The starting design was a 71-residue minibinder with one strand and three helices, set against the toxin component of a Streptomyces toxin-antitoxin system.

Target sequence: MNASWSTRRAARRLAGAVTAQLGGPVPSRRLCEEMCRAMSRMRGGRPVDLRFVDFPPGTITGLALVREEGDLVLVERRTTGVQQVVAVGHELRHLTQDGHGRCADGAAVSARLLGEAGDVADVLDEVLRAMARDHAPNALEDDAELFGRTVGGLLLPYVADAVRRSGSGPRDGLLERIRTSLGPR

Starting design: MIKIYIFGFGGDGLPLEYLFKLLEKLENVSEEVVEKIKKDIKEVVDEIDDEEEAENLFMEIYEQTFLPYIV

Predicted starting complex, target first:
Amino acid sequence: MNASWSTRRAARRLAGAVTAQLGGPVPSRRLCEEMCRAMSRMRGGRPVDLRFVDFPPGTITGLALVREEGDLVLVERRTTGVQQVVAVGHELRHLTQDGHGRCADGAAVSARLLGEAGDVADVLDEVLRAMARDHAPNALEDDAELFGRTVGGLLLPYVADAVRRSGSGPRDGLLERIRTSLGPR
Amino acid sequence: MIKIYIFGFGGDGLPLEYLFKLLEKLENVSEEVVEKIKKDIKEVVDEIDDEEEAENLFMEIYEQTFLPYIV
């Protein structure tokens, strides 16, 4: 419970810093950029660069690289705006998990090239294969997942292209049944 | 030194399998409630042929029930 509260508190702090820069809903790209700028400010100005990329299908939707000159966050271009916000939040949380990230020698060289290269596909595939042999601790991934989802929920009203309703019939009934089954939080 | 962190939702969308895994991890939600919600979702999803419509439904469920419950 206390660890979960700490994670949600940090998510509220980031989301608040982002929304302070906005007057209303914006495209998800703008939200993701504001998230990276806010994280950079919170970390003493350490650069956090953002790139939208096409990851190999069925693999990943976010990747963070910690480099000497600053951090780089890659996010999948072809997914929804809310998913992009959640993925960026997940990766930004990893940047704050001091010294607990995965370090792999071969992957580190490939990841440096990825950060500098314009062509992601060839280098990324090698990085993913090298990293399949190492897994992040479950607790750190659980923390990053909660953080990213919490930020996504807090920023949802600001995503200009959030999921459009396609009707009110069975969908409205389903959502109400789910809310009733979950009960109050 | 370069440190690498990887995250994925499994490709191009928010797949039904991810929603189910998230549901299983929610605090204070019994296994019976989890299975009921899964069944309710499947019944509606099974009637959707359009991929975009299914993705919109998954995002609606995520955004309007799961995210508020987490936050």
């Amino acid at each position: 419970m206390n660890a979960s509260w700490s994670t949600r508190r940090a998510a509220r702090r980031l989301a608040g810093a982002v929304t302070a820069q906005l007057g209303g809903p914006v495209p998800s790209r703008r939200l993701c950029e504001e998230m990276c700028r806010a994280m950079s400010r919170m970390r003493g100005g350490r650069p956090v660069d953002l790139r939208f990329v096409d990851f190999p299908p069925g693999t990943i939707t976010g990747l963070a690289l910690v480099r000497e000159e600053g951090d780089l966050v890659l996010v999948e271009r072809r997914t929804t705006g809310v998913q992009q916000v959640v993925a960026v939040g997940h990766e930004l949380r990893h940047l704050t998990q001091d010294g607990h990230g995965r370090c792999a020698d071969g992957a580190a060289v490939s990841a440096r090239l990825l950060g500098e290269a314009g062509d992601v596909a060839d280098v990324l595939d090698e990085v993913l294969r090298a990293m399949a042999r190492d897994h992040a601790p479950n607790a750190l991934e659980d923390d990053a997942e909660l953080f990213g989802r919490t930020v996504g929920g807090l920023l949802l009203p600001y995503v200009a292209d959030a999921v459009r309703r396609s009707g009110s019939g069975p969908r409205d009934g389903l959502l109400e049944r789910i809310r009733t089954s979950l009960g109050p939080r | 030194m370069i440190k690498i962190y990887i995250f994925g939702f499994g490709g191009d969308g928010l797949p039904l399998e991810y929603l189910f895994k998230l549901l299983e991890k929610l605090e204070n939600v019994s296994e019976e409630v989890v299975e009921k919600i899964k069944k309710d979702i499947k019944e509606v999803v099974d009637e959707i042929d359009d991929e975009e419509e299914a993705e919109n439904l998954f995002m609606e469920i995520y955004e309007q029930t799961f995210l508020p419950y987490i936050v």

The binder's strand, K3 to F7, paired with the target strand from T61 to V66. Its first helix met target E145 and R149, its second and third lay against the target helix spanning R171 to L182, and its last residue rested by target G153. All structures and binding effects described here were predicted by computation, and none was measured.

## Mutant 1: L67->F

L67->F, in the third helix, was predicted to weaken binding. Leucine had rested against target R149, but the phenylalanine could not be placed reliably, so crowding by its ring is only a possible cause.

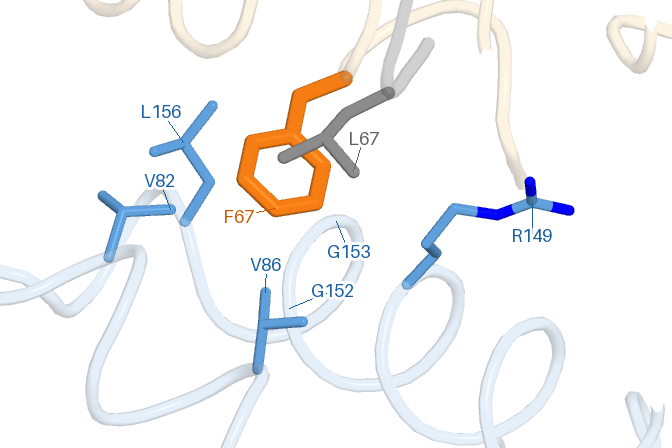
L67->F near target R149 and G153, with the old side chain gray, the new one orange and target residues blue. Dashes in these pictures mark polar contacts in a single prediction; only those that persist from model to model count as bonds in the text.

## Mutant 2: L22->P

L22->P made the design less likely to bind, by the model. This first-helix leucine had also touched target R149. No dependable pose emerged for proline, which lacks a backbone NH and may have disrupted the helix.

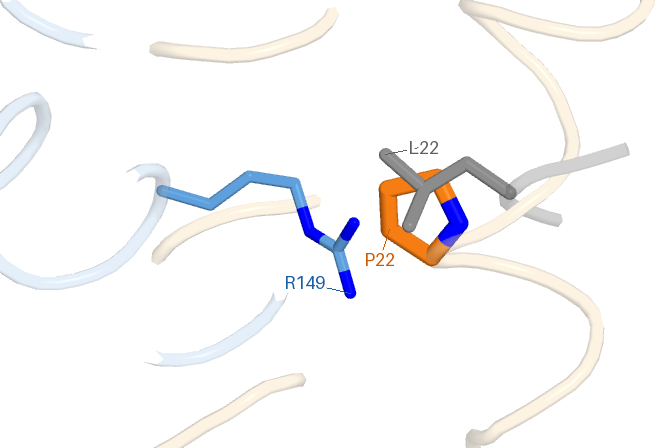
L22->P beside target R149, with the mutant laid onto the parent's pose.

## Mutant 3: F7->Y

F7->Y, at the end of the strand, was predicted to be advantageous, and this mutant became the parent for the next replacements. Tyrosine kept the backbone hydrogen bonds to target T61, G62 and E91 and the packing against A87 and H90. It also packed against target T61 and G62, suggesting a closer fit for the hydroxyl-bearing ring.

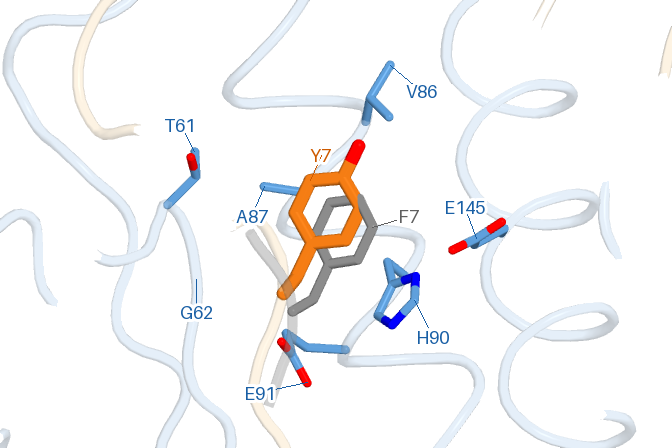
F7->Y among target T61, G62, A87, H90 and E91.

## Mutant 4: I4->G

The strand replacement I4->G was predicted to be severely damaging. Isoleucine had nestled against target L63, L65 and M131, whereas glycine made only glancing contacts. The binder shifted and its strand pairing changed, suggesting that the hydrophobic side chain had held the strand in register.

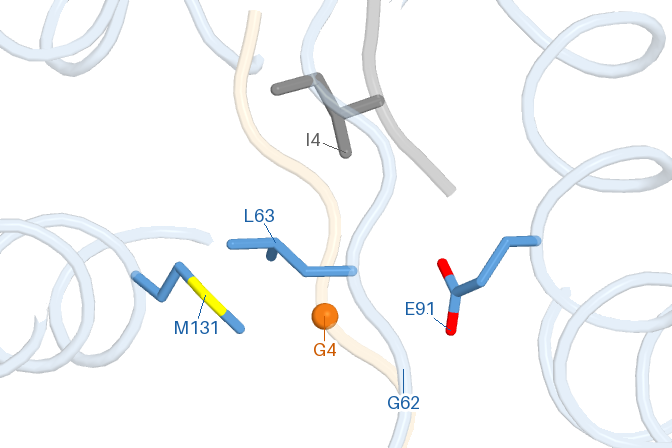
I4->G near target G62, L63, E91 and M131, with the parent laid onto the new pose.

## Mutant 5: V71->M

With V71->M at the C-terminus, the model made binding far less likely. Valine had touched target T150, G153 and L154, and methionine lost T150. A long, flexible chain may suit this shallow helical surface less well than a compact one.

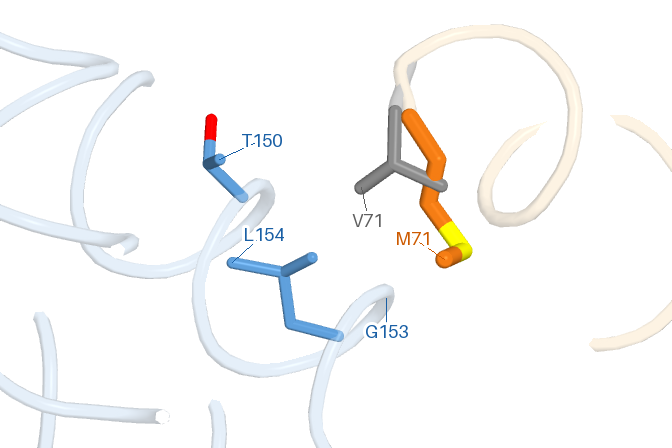
V71->M against target T150, G153 and L154.

## Mutant 6: I37->L

I37->L, in the second helix, was predicted to weaken binding greatly. Isoleucine had fitted against target I178, S181 and L182, while leucine's placement was uncertain. The two are isomers, so the position of the branch probably mattered more than size.

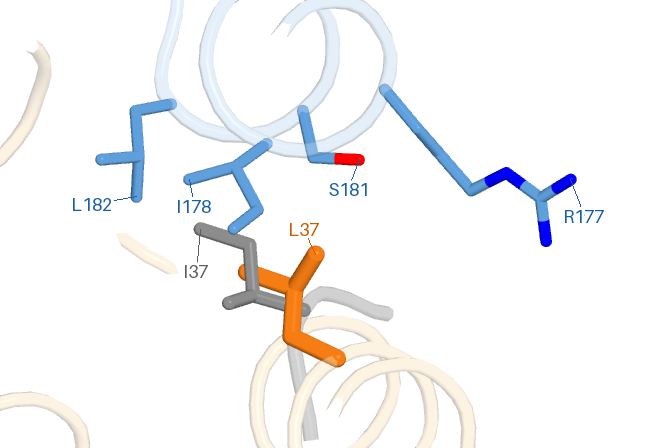
I37->L near target I178, S181 and L182.

## Mutant 7: I2->E

In the N-terminal loop, I2->E was predicted to be damaging. The parent's isoleucine lay against target L65, but glutamate only grazed target V66 and R67. It seems to have given up a hydrophobic contact without finding a firm partner for its charge.

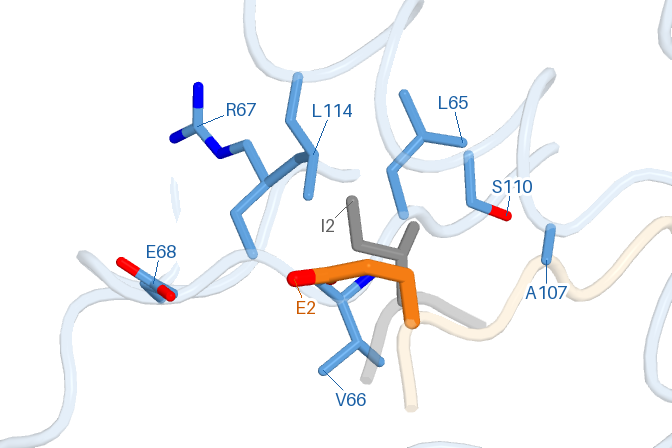
I2->E beside target L65, V66 and R67.

## Mutant 8: I70->L

I70->L, at the end of the third helix, was predicted to strengthen binding and was carried forward. Leucine kept the packing against target R149 and a backbone hydrogen bond to R185, but lost contact with target T150 and R8. Elsewhere, binder D12 reached target R78. These changes do not clearly explain the gain.

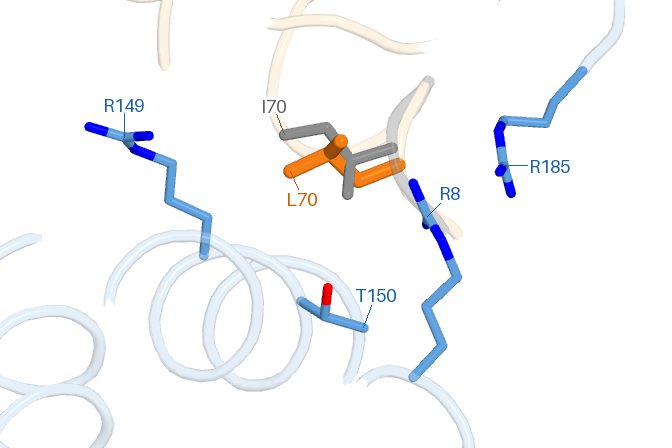
I70->L among target R8, R149, T150 and R185.

## Mutant 9: K3->V

The strand mutant K3->V was much less likely to bind, by the model. Like lysine, valine paired with target V66 and touched V66 and G101, so its own contacts offer no explanation. Binder Y5, I6 and Y7 each lost some packing, which may reflect a disturbance along the strand.

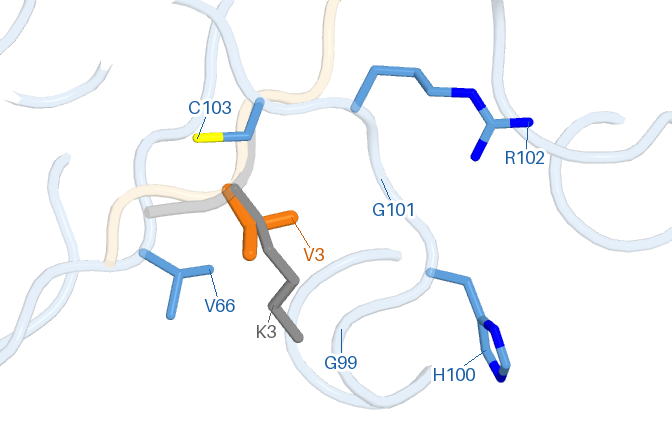
K3->V beside target V66 and the loop from G99 to C103.

## Mutant 10: V71->F

V71->F was predicted to weaken binding. Phenylalanine still touched target G153 and L154 and added a backbone hydrogen bond to target R185, but binder E27 lost its salt bridge to that arginine. Together with the methionine result, this suggests a preference for valine's compact shape, although the penalty did not simply grow with size.

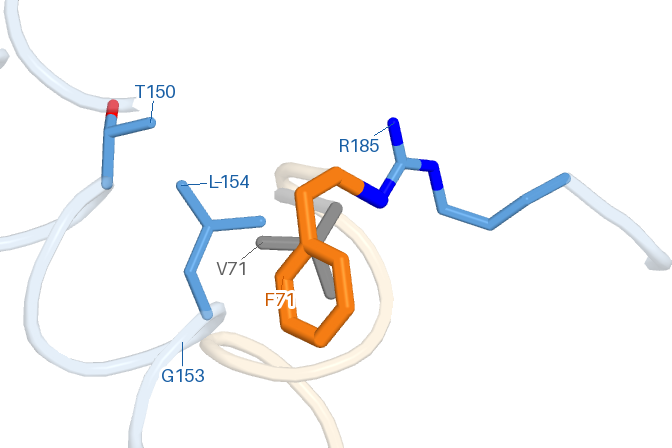
V71->F near target G153, L154 and R185.

## Mutant 11: G8->D

G8->D, in the loop after the strand, was predicted to be highly damaging. Glycine had only brushed target T59, I60 and T61. Aspartate pressed against target I60, perhaps paying the cost of bringing an unpaired charge next to a hydrophobic side chain.

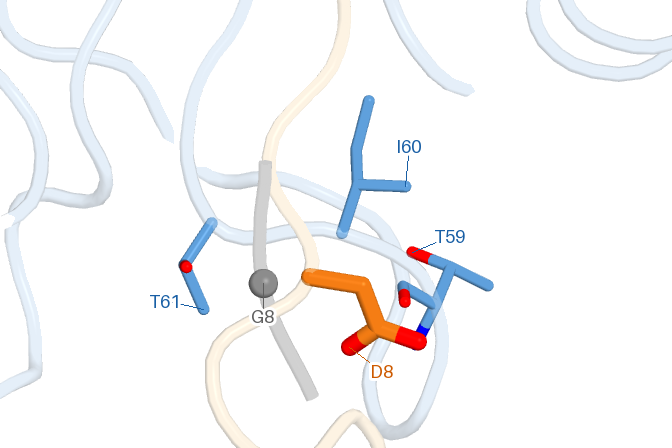
G8->D beside target T59, I60 and T61.

## Mutant 12: E60->D

E60->D, in the third helix, was predicted to be tolerated, with binding about unchanged, and the parent was kept. The shorter acid traded contact with target V163 for contact with target L175, apparently an even exchange.

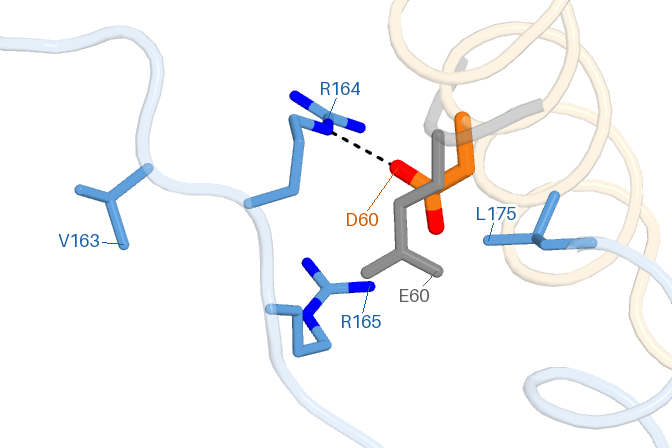
E60->D near target V163, R165 and L175.

## Mutant 13: E27->S

By the model, E27->S made binding less likely. From the loop between the first two helices, glutamate had formed salt bridges with target R8 and R185 and a hydrogen bond with target S4. Serine scarcely reached R8, and was probably too short, as well as lacking the charge, to replace those links.

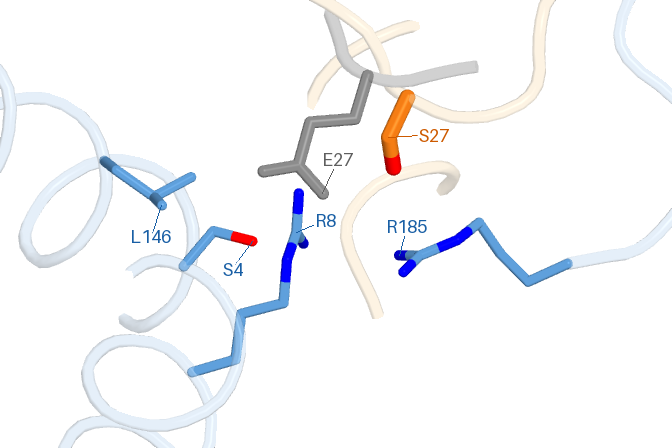
E27->S near target S4, R8 and R185.

## Mutant 14: G8->Q

G8->Q was predicted to strengthen binding, and this mutant became the parent. Where glycine had made little contact, glutamine lay against target I60 and hydrogen-bonded to the backbone of target T59. Its neutral amide can donate such a bond, which aspartate's carboxylate cannot, and this may explain their different outcomes. Binder Y7 and Y18 also gained hydrogen bonds, to target Q83 and E145 respectively.

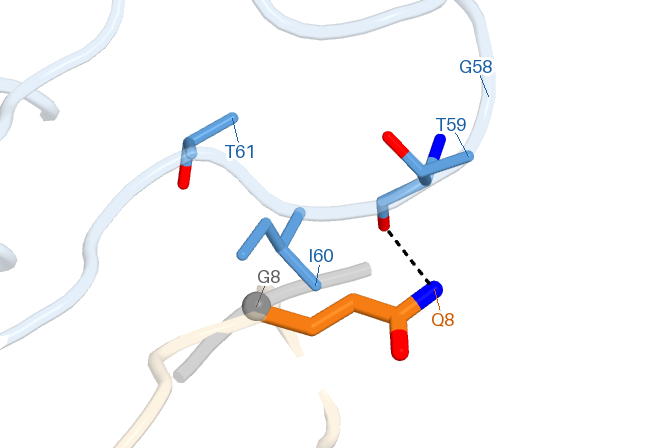
G8->Q beside target G58, T59, I60 and T61.

## Mutant 15: Q8->M

Q8->M left the design far less likely to bind, by the model. Methionine touched target T59 and I60 but lost the hydrogen bond to T59, and the new bonds from binder Y7 and Y18 disappeared too. Glutamine's advantage therefore seems to have depended on its amide more than its length.

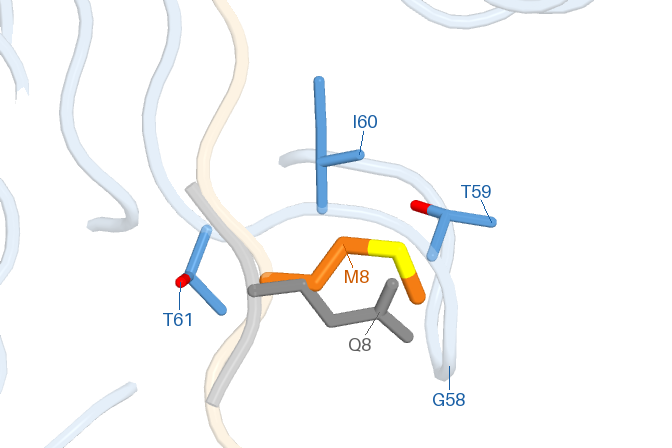
Q8->M beside target G58, T59, I60 and T61.

## Mutant 16: D40->T

In the second helix, D40->T was predicted to be damaging. Aspartate had formed a salt bridge with target R177. Threonine still touched that arginine, so the lost charge pairing was the likely cost.

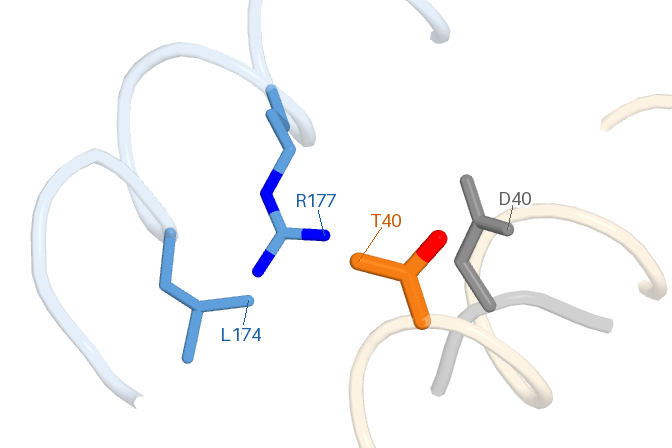
D40->T near target L174 and R177.

## Mutant 17: Y7->Q

Y7->Q was predicted to weaken binding sharply. Glutamine preserved the backbone hydrogen bonds and the contacts with target A87 and H90. It lost tyrosine's packing against target G62 and V86 and its hydrogen bond to Q83, suggesting that a polar group needs the ring's bulk and reach to serve well here.

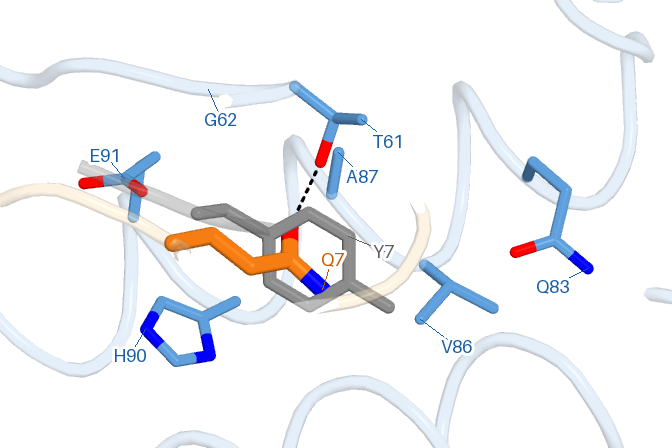
Y7->Q among target G62, Q83, V86, A87 and H90.

## The final design and the target's preferences

The best design overall was mutant 14, which combined F7->Y, I70->L and G8->Q and was far more likely to bind than the start, by the model.

Final design: MIKIYIYQFGGDGLPLEYLFKLLEKLENVSEEVVEKIKKDIKEVVDEIDDEEEAENLFMEIYEQTFLPYLV

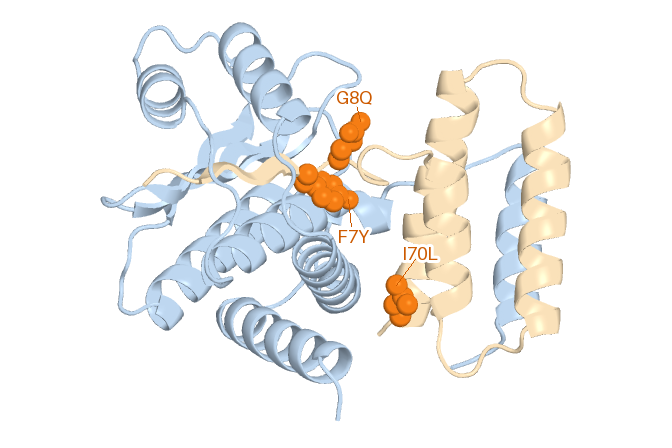
The final complex, with the target pale blue, the binder pale orange and the changed side chains Y7, Q8 and L70 as orange spheres.

The predictions favored a binder strand paired with target T61 to V66, with hydrophobic side chains at binder positions 2 and 4 and lysine over valine at 3. At the strand's end, they favored tyrosine at 7, which offered both an aromatic ring and a hydroxyl, and glutamine at 8, a neutral donor that reached the target backbone.

Across the rest of the binder, they favored particular aliphatic shapes: isoleucine at 37 against target I178 and L182, leucines at 22, 67 and 70 around target R149, and valine at 71 against target G153 and L154. Acidic side chains were preferred at binder positions 27 and 40, near target arginines, while either acid served at 60.

The largest predicted penalties came from removing the side chain at 4 or the ring at 7, moving the branch at 37, and placing valine at 3, aspartate at 8, or methionine at 8 or 71. Proline at 22, glutamate at 2, phenylalanine at 67 or 71, and small neutral residues at 27 or 40 were also disfavored.